# A nanobody against a gammaproteobacterial toxin

The target is a toxin from Gammaproteobacteria, possibly a single domain of a larger protein. The site is a helical face mixing hydrophobic and charged side chains, together with the short strand and loop at the N terminus.

Target sequence: MASYQLRELARADLAAIWRYTAKHWGQRQADCYLRDLHHACVELADNPYLGRTRDEVKCGYRSLPQGRHVIFYLITASGVEIIGFPHQSEDVIGHFETDLP

The binder is a 126-residue nanobody (VHH), numbered sequentially along its chain, as is the target.

Starting binder: QVQLVESGGGLVQAGDSLRLSCAASGRTSSTYYSGWFRQALGKEREFVAVIDLSDGSTYYTDSVKGRFTISRDNAKNTVYLQMNSLKPEDTAVYYCARAFAGDYDDGYYLFVALYWGQGTQVTVSS

In silico complex, binder last:
Amino acid sequence: MASYQLRELARADLAAIWRYTAKHWGQRQADCYLRDLHHACVELADNPYLGRTRDEVKCGYRSLPQGRHVIFYLITASGVEIIGFPHQSEDVIGHFETDLP
Amino acid sequence: QVQLVESGGGLVQAGDSLRLSCAASGRTSSTYYSGWFRQALGKEREFVAVIDLSDGSTYYTDSVKGRFTISRDNAKNTVYLQMNSLKPEDTAVYYCARAFAGDYDDGYYLFVALYWGQGTQVTVSS
Repeated sequence: MASYQLRELARADLAAIWRYTAKHWGQRQADCYLRDLHHACVELADNPYLGRTRDEVKCGYRSLPQGRHVIFYLITASGVEIIGFPHQSEDVIGHFETDLP
Repeated sequence: QVQLVESGGGLVQAGDSLRLSCAASGRTSSTYYSGWFRQALGKEREFVAVIDLSDGSTYYTDSVKGRFTISRDNAKNTVYLQMNSLKPEDTAVYYCARAFAGDYDDGYYLFVALYWGQGTQVTVSS
């Protein structure tokens, strides 16, 4: 069964997104938004080629927009590895600077 | 989809111990946190304990620290809550939950639950 795994940066991104969303729109909205991100990641695990290629960021990276964020991921043998959830207006290179080799 | 099944609840006397189990099945690899919540009659559901399934780190609400221990058996895809020195105020329906996001922040544990169990009743008589 295909699955997704989160990198540490992706786990940190989720916590930051929740806090920001909860502060501005309340906890209920923040929970709903994060569940939508989860469902998008499940969909990527089942259909890894849904996102567009982002080799300009790093070879093998792909991305899929979801809400106000972009899911960056790699295809793996067992599904996908989620690299992070940068905001749609964010500098993608800067967001991943500590995670790039 | 993930299914969670609690067991091990019951009626005990103050000072007794119980061990609750939460067996998970389905697509569980994307749920990185498991936790226990409880709901006493007429009250809101409250956080009890959480374990990060990736590294084993744990957090507890203050009222159960030193008495309750959350643990995991990854081979059985099962999480346990060992409840020692039970008090009447521990009486509640206990729910397990799985989440993909969690963090400790300023006296609260963030837990974005994706799946909940059906609950198991724990009753502690004096």

All structures and effects on binding described here are computational estimates, with none measured. Every mutation is in the binder, and each mutant is built on and compared with the best design so far, called the template.

## CDR1 and CDR3 across the site

The first mutant combines S30→H in CDR1 with A101→F in CDR3. S30 rests against target Y4, while A101 only grazes target L14 and L34. If the binder takes on both mutations, its engagement with the target is predicted to be enhanced, and this mutant becomes the template. H30 reaches target S3, Y4, H38 and V42, and F101 lies against target R11, L14 and A15. Binder V112 also meets target D31, though binder Y32 loses target L6 and binder F100 loses target L14. Both rings plausibly fill space that the small residues left empty, and the credit cannot be divided.

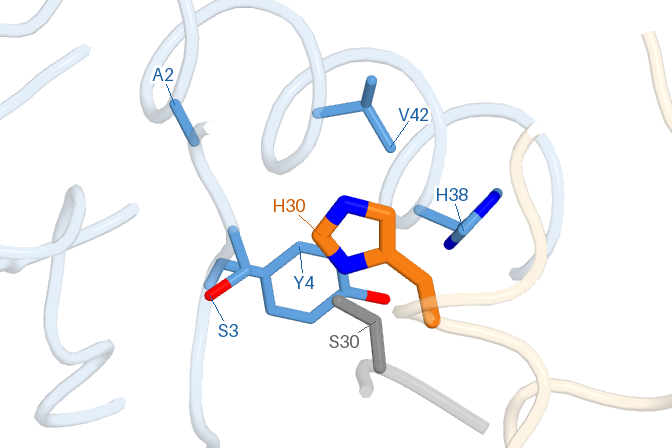
S30→H near target S3, Y4, H38 and V42, with the old side chain gray, the new one orange and the target's residues blue. The close-ups each come from a single predicted structure, whose polar contacts are dashed; the text follows the consensus of the predictions, so the two can differ.

Next come F101→N and L114→P, replacing the ring against target R11, L14 and A15 and a CDR3 leucine touching target H38. The pair is a large predicted loss for binding. The mutant cannot be placed reliably on the target. Asparagine offers little hydrophobic surface and proline constrains the backbone, so either could be responsible.

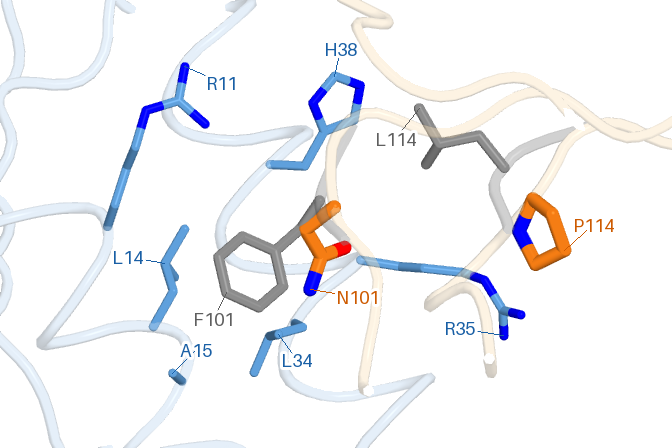
F101→N and L114→P laid onto the template's pose, near target R11, L14, A15 and H38.

Y33→H changes a CDR1 residue that skims target R11, and F100→Y alters a CDR3 ring nestled against target L34, R35 and H38. Incorporating both is expected to reduce affinity. No dependable binding arrangement emerges. Position 100 had more contact to lose, but this pair cannot establish which mutation matters.

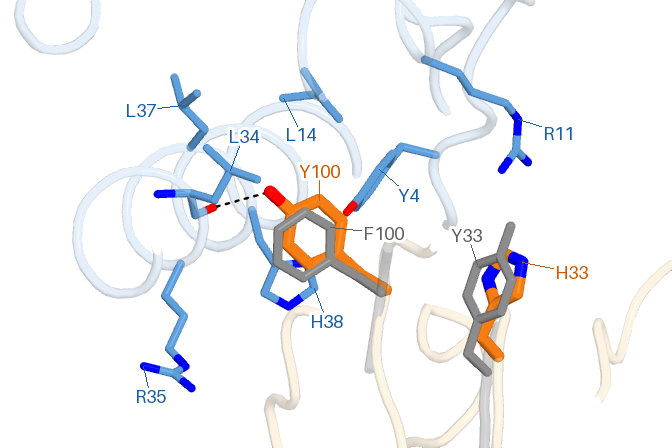
F100→Y and Y33→H with target R11, L34, R35 and H38.

## CDR3 along the helical face

In CDR3, L110→I and L114→R replace leucines that touch target W18 and H38, respectively. This mutant's modelled affinity is lower than the template's. I110 keeps target W18 and adds A15, while R114 lies against target R35, bringing two positive charges together. Binder R27 also loses its contacts with target M1, A2 and D46. Charge repulsion is a reasonable suspect, although neither mutation is isolated.

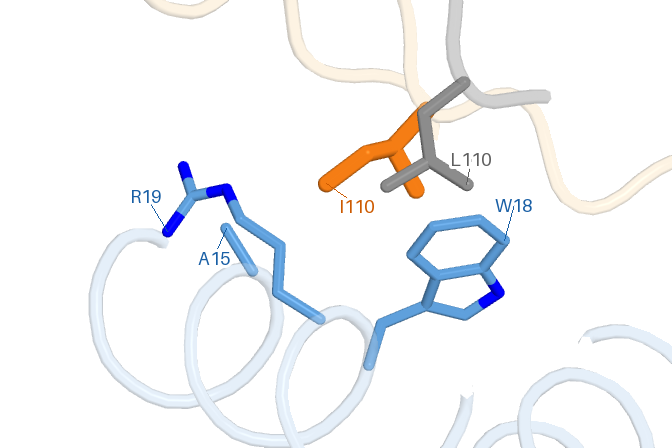
L110→I beside target A15, W18 and R19.

The binder is next modified through F101→I alone, at the ring contacting target R11, L14 and A15, and its predicted affinity falls. I101 touches target L14 and L34 but misses R11 and A15. A salt bridge from binder D52 to target R11 and a contact from binder F100 to target L14 appear, without making up the difference. Hydrophobicity alone seems insufficient here, and the ring's reach and flat shape probably matter.

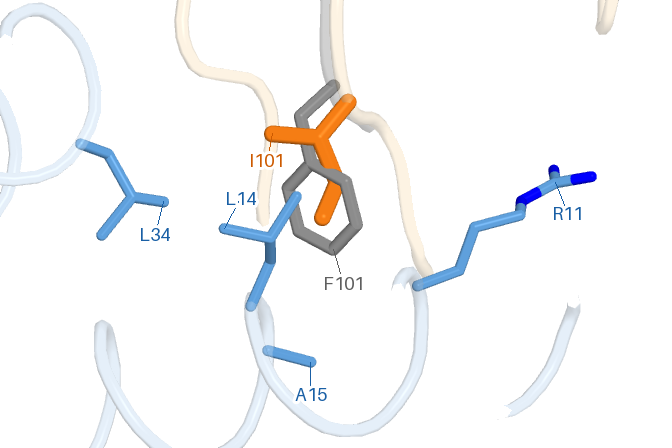
F101→I among target R11, L14, A15 and L34.

F100→Y now appears by itself, adding a hydroxyl to the ring against target L34, R35 and H38. In the calculations, it is predicted to weaken binding, and the complex has no well-defined geometry. This mutation could therefore account for the earlier loss alongside Y33→H. The space may be too snug for the hydroxyl, or may lack a hydrogen-bond partner for it.

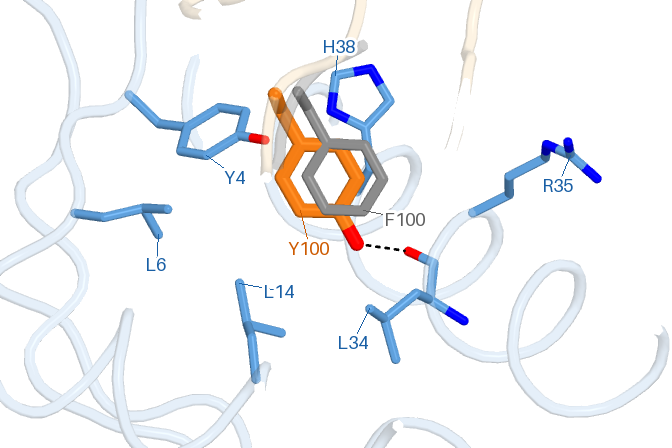
F100→Y with target Y4, L14, L34, R35 and H38.

F100→R changes the same ring, while V112→I enlarges a CDR3 valine that sits against target D31 and L34. If the binder takes on this pair, its engagement with the target will likely be severely impaired. The modelling yields no trustworthy placement. Arginine would bring positive charge near target R35, and isoleucine might crowd the helix, but their effects cannot be separated.

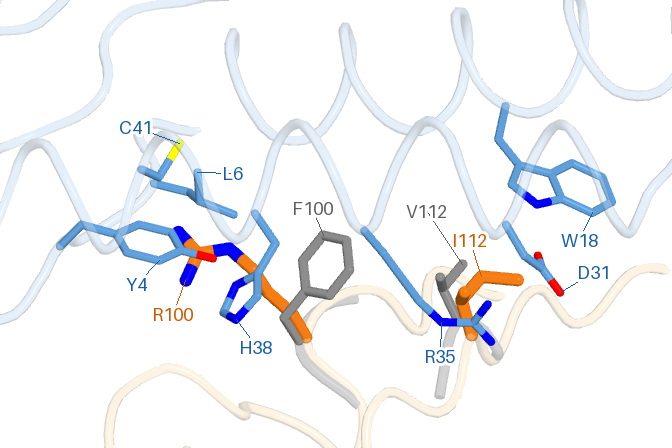
F100→R and V112→I laid onto the template's pose, near target W18, D31, R35 and H38.

## The rings of CDR1 and CDR3 and their neighbors

Y33→F and Y108→F each remove a hydroxyl. Y33 brushes target R11, and Y108, in CDR3, leans on target W18. The pair is predicted to be about binding-neutral, so the template stays. Each phenylalanine keeps the contact its tyrosine made, suggesting that neither hydroxyl contributes much in this template.

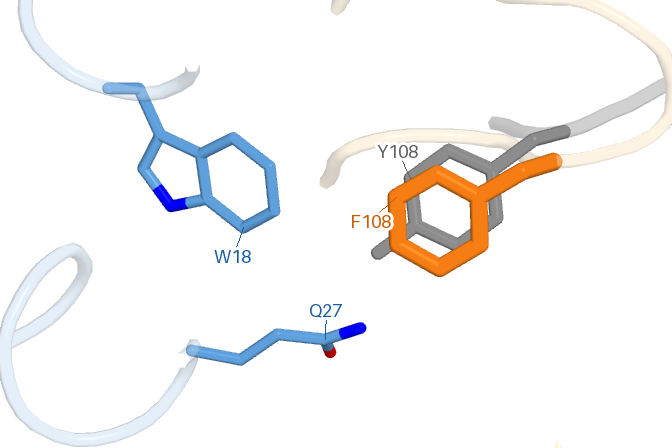
Y108→F beside target W18 and Q27.

The next mutant carries H30→F and L114→F. H30 contacts target S3, Y4, H38 and V42, and L114 contacts target H38. Incorporating the two phenylalanines is predicted to reduce affinity. F30 adds target A2 and A45, while F114 trades target H38 for L34 and R35. Elsewhere in the binder, F101 loses target R11, V112 loses target L34, and A113 loses its backbone hydrogen bond to target R35. The added bulk may unseat CDR3, a reminder that a mutation's own new contacts are only part of its effect.

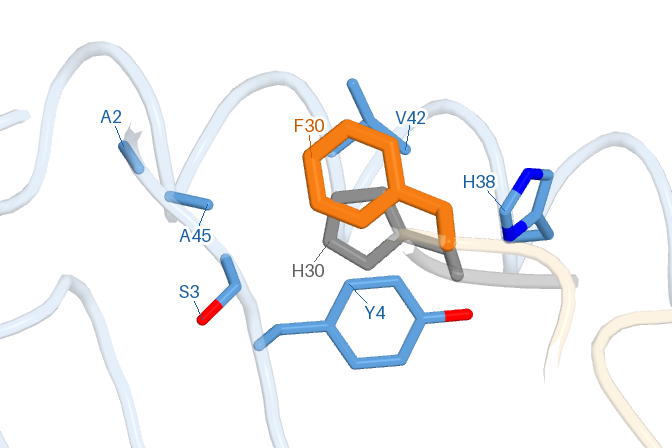
H30→F with target A2, S3, Y4, H38, V42 and A45.

Y33→L removes the ring that lightly touches target R11. The mutant's computed affinity is about the same as that of the template, which is retained. L33 makes no lasting contact with the target. Binder Y32 now lies against target R11 and hydrogen-bonds to it, giving up a hydrogen bond to the backbone of target Y4. Position 33 appears peripheral, with its neighbor able to cover for it.

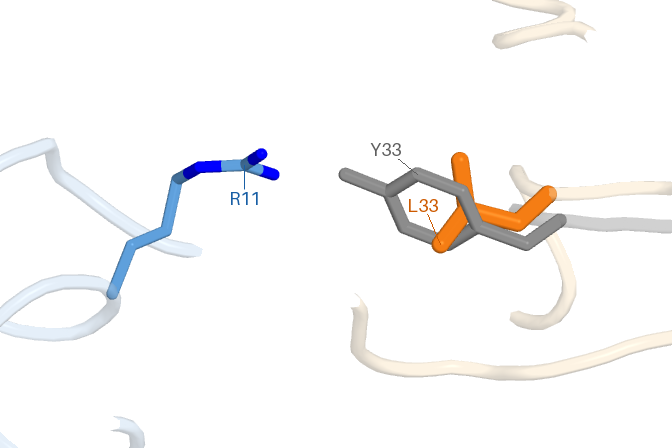
Y33→L near target R11.

Through F101→G, the binder gives up the whole side chain that meets target R11, L14 and A15, and its predicted affinity falls sharply. No convincing complex is found. Glycine would leave the hydrophobic patch uncovered and could loosen the loop. Together with the isoleucine result, this points to the phenyl ring as an anchor.

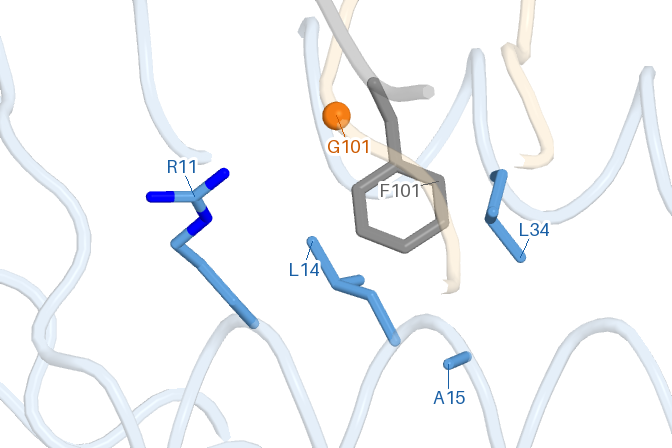
F101→G with target R11, L14, A15 and L34.

R27→Y is paired with F101→E. In CDR1, R27 touches target M1, hydrogen-bonds to the backbone of target A2 and forms a salt bridge with target D46, while F101 covers target R11, L14 and A15. The calculations predict that the pair greatly weakens binding, and leave the binder's position uncertain. Glutamate might seem a partner for target R11, but it would also put a charge against hydrophobic L14. That fits the other losses at position 101, though tyrosine's inability to form the salt bridge could contribute too.

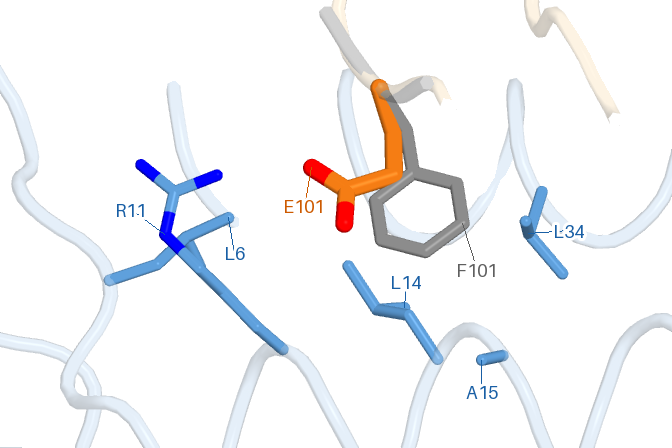
F101→E laid onto the template's pose, near target R11, L14, A15 and L34.

Y108→M replaces the ring on target W18, and L114→R again replaces the leucine on target H38. If the binder takes on both, its engagement with the target is expected to be badly impaired. There is no reliable structure to inspect. Both mutants containing R114 fare worse, consistent with repulsion from target R35, and losing the ring at 108 may add to the cost.

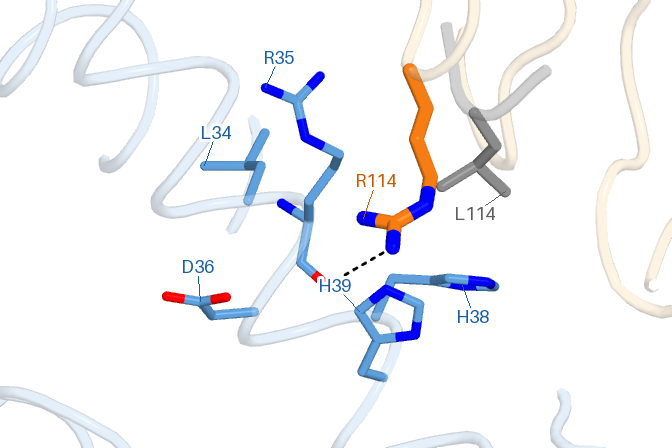
L114→R near target L34, R35, D36, H38 and H39.

## CDR1 and the target's N terminus

S29→R changes a CDR1 serine that has no persistent contact with the target. It is a predicted gain for binding, and the mutant becomes the template. R29 touches target M1, hydrogen-bonds to the backbone of target A2 and forms a salt bridge with target D46, taking the last two roles from binder R27. Binder D105 also comes to rest against target R19. Because the polar contacts mostly change hands, they explain the gain only partly, and position 29 may simply offer arginine a better approach.

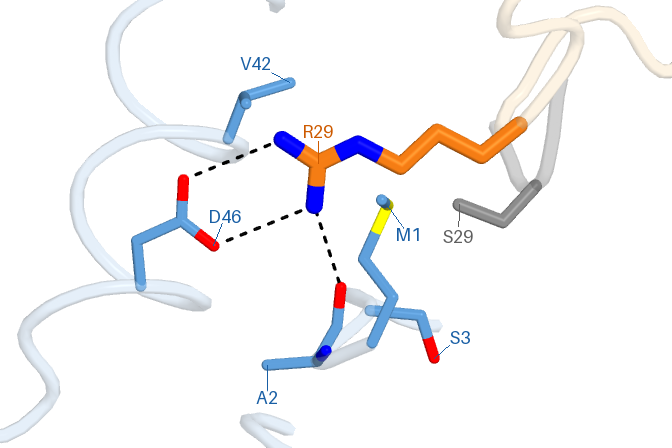
S29→R with target M1, A2, S3, V42 and D46.

H30→W is combined with F100→Q. H30 sits among target S3, Y4, H38 and V42 and hydrogen-bonds to the backbone of Y4, while F100 rests on target L34, R35 and H38. Incorporating the pair is predicted to reduce affinity greatly. The binder finds no clear seat on the target. Tryptophan may be too large for histidine's place, and glutamine, like tyrosine and arginine before it, is more polar than the phenylalanine it replaces. Either could explain the loss.

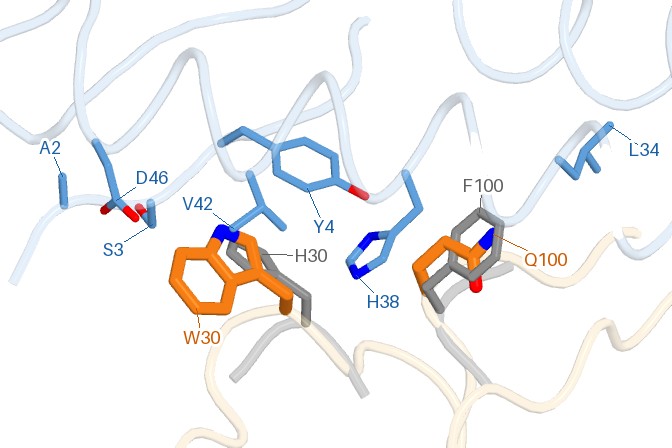
H30→W and F100→Q with target Y4, L34, H38 and V42.

## CDR3 around target W18

D103→S removes a CDR3 aspartate that forms a salt bridge with target R19, and L110→I again reshapes the leucine on target W18. This mutant's modelled affinity is higher than the template's, and both mutations are carried forward. S103 only grazes target R11 and A15, I110 contacts both target A15 and W18, and binder Y32 loses its hydrogen bond to the backbone of target Y4. Isoleucine may fit the helix better, and nearby binder D105 may make the aspartate at 103 dispensable, but neither mutation is tested alone. The result also makes L114→R the likelier cause of the loss in its earlier pairing with L110→I.

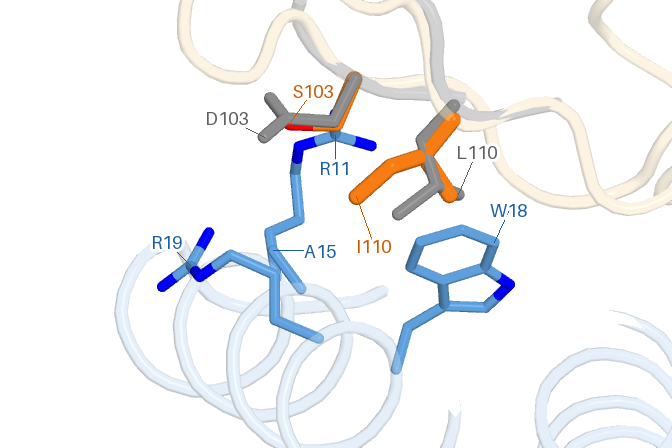
L110→I and D103→S with target R11, A15, W18 and R19.

Through V112→Y, a large ring replaces the valine against target D31 and L34, and the binder's predicted affinity falls steeply. No credible binding geometry results. Valine probably occupies a tight space against the helix, which would also fit the loss in the mutant containing V112→I.

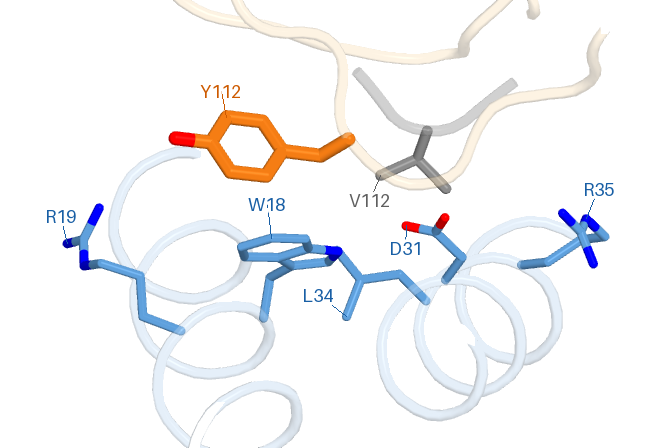
V112→Y near target W18, D31, L34 and R35.

## The whole interface

The best design overall carries S29→R, S30→H, A101→F, D103→S and L110→I. It is predicted to bind far better than the starting nanobody, and its interface is modelled with confidence.

Final binder: QVQLVESGGGLVQAGDSLRLSCAASGRTRHTYYSGWFRQALGKEREFVAVIDLSDGSTYYTDSVKGRFTISRDNAKNTVYLQMNSLKPEDTAVYYCARAFFGSYDDGYYIFVALYWGQGTQVTVSS

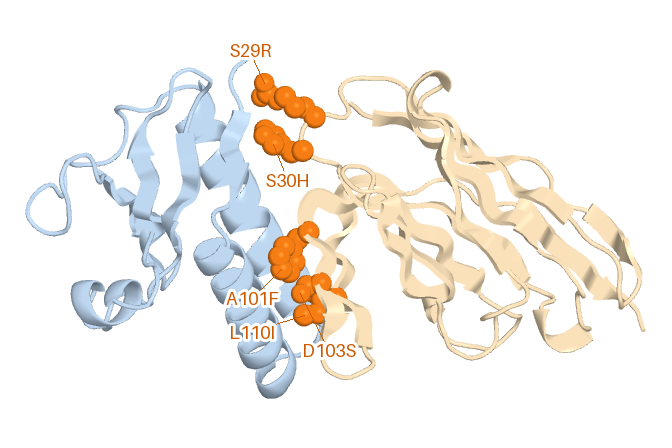
The final complex, with the target pale blue, the binder pale orange and the side chains that differ from the start as orange spheres.

The predictions favor a hydrophobic CDR3 laid along the target's helical face, centered on two phenylalanines. Binder F100 covers target L34, R35 and H38, and binder F101 covers target R11, L14, A15 and L34. Around them, the favored binder has a compact valine at 112, leucine at 114, isoleucine at 110 and an aromatic ring at 108, the last two against target W18.

Polar contacts border this core. Binder D105 forms a salt bridge with target R19, and the backbones of binder G102 and A113 hydrogen-bond to target R11 and R35, respectively. In CDR1, the predictions favor histidine at 30, against target S3, Y4 and H38, and arginine at 29, reaching target M1 and A2, although R29's salt bridge to target D46 does not persist in the final model. Binder position 33 tolerates phenylalanine or leucine.

The predictions most clearly disfavor a smaller side chain at binder position 101, a hydroxyl on the ring at 100 and a bulky residue at 112. With less certainty, because the evidence comes from paired mutations, they also argue against polar residues at 101, rings larger than histidine at 30, and positive charge at 100 or 114, next to target R35.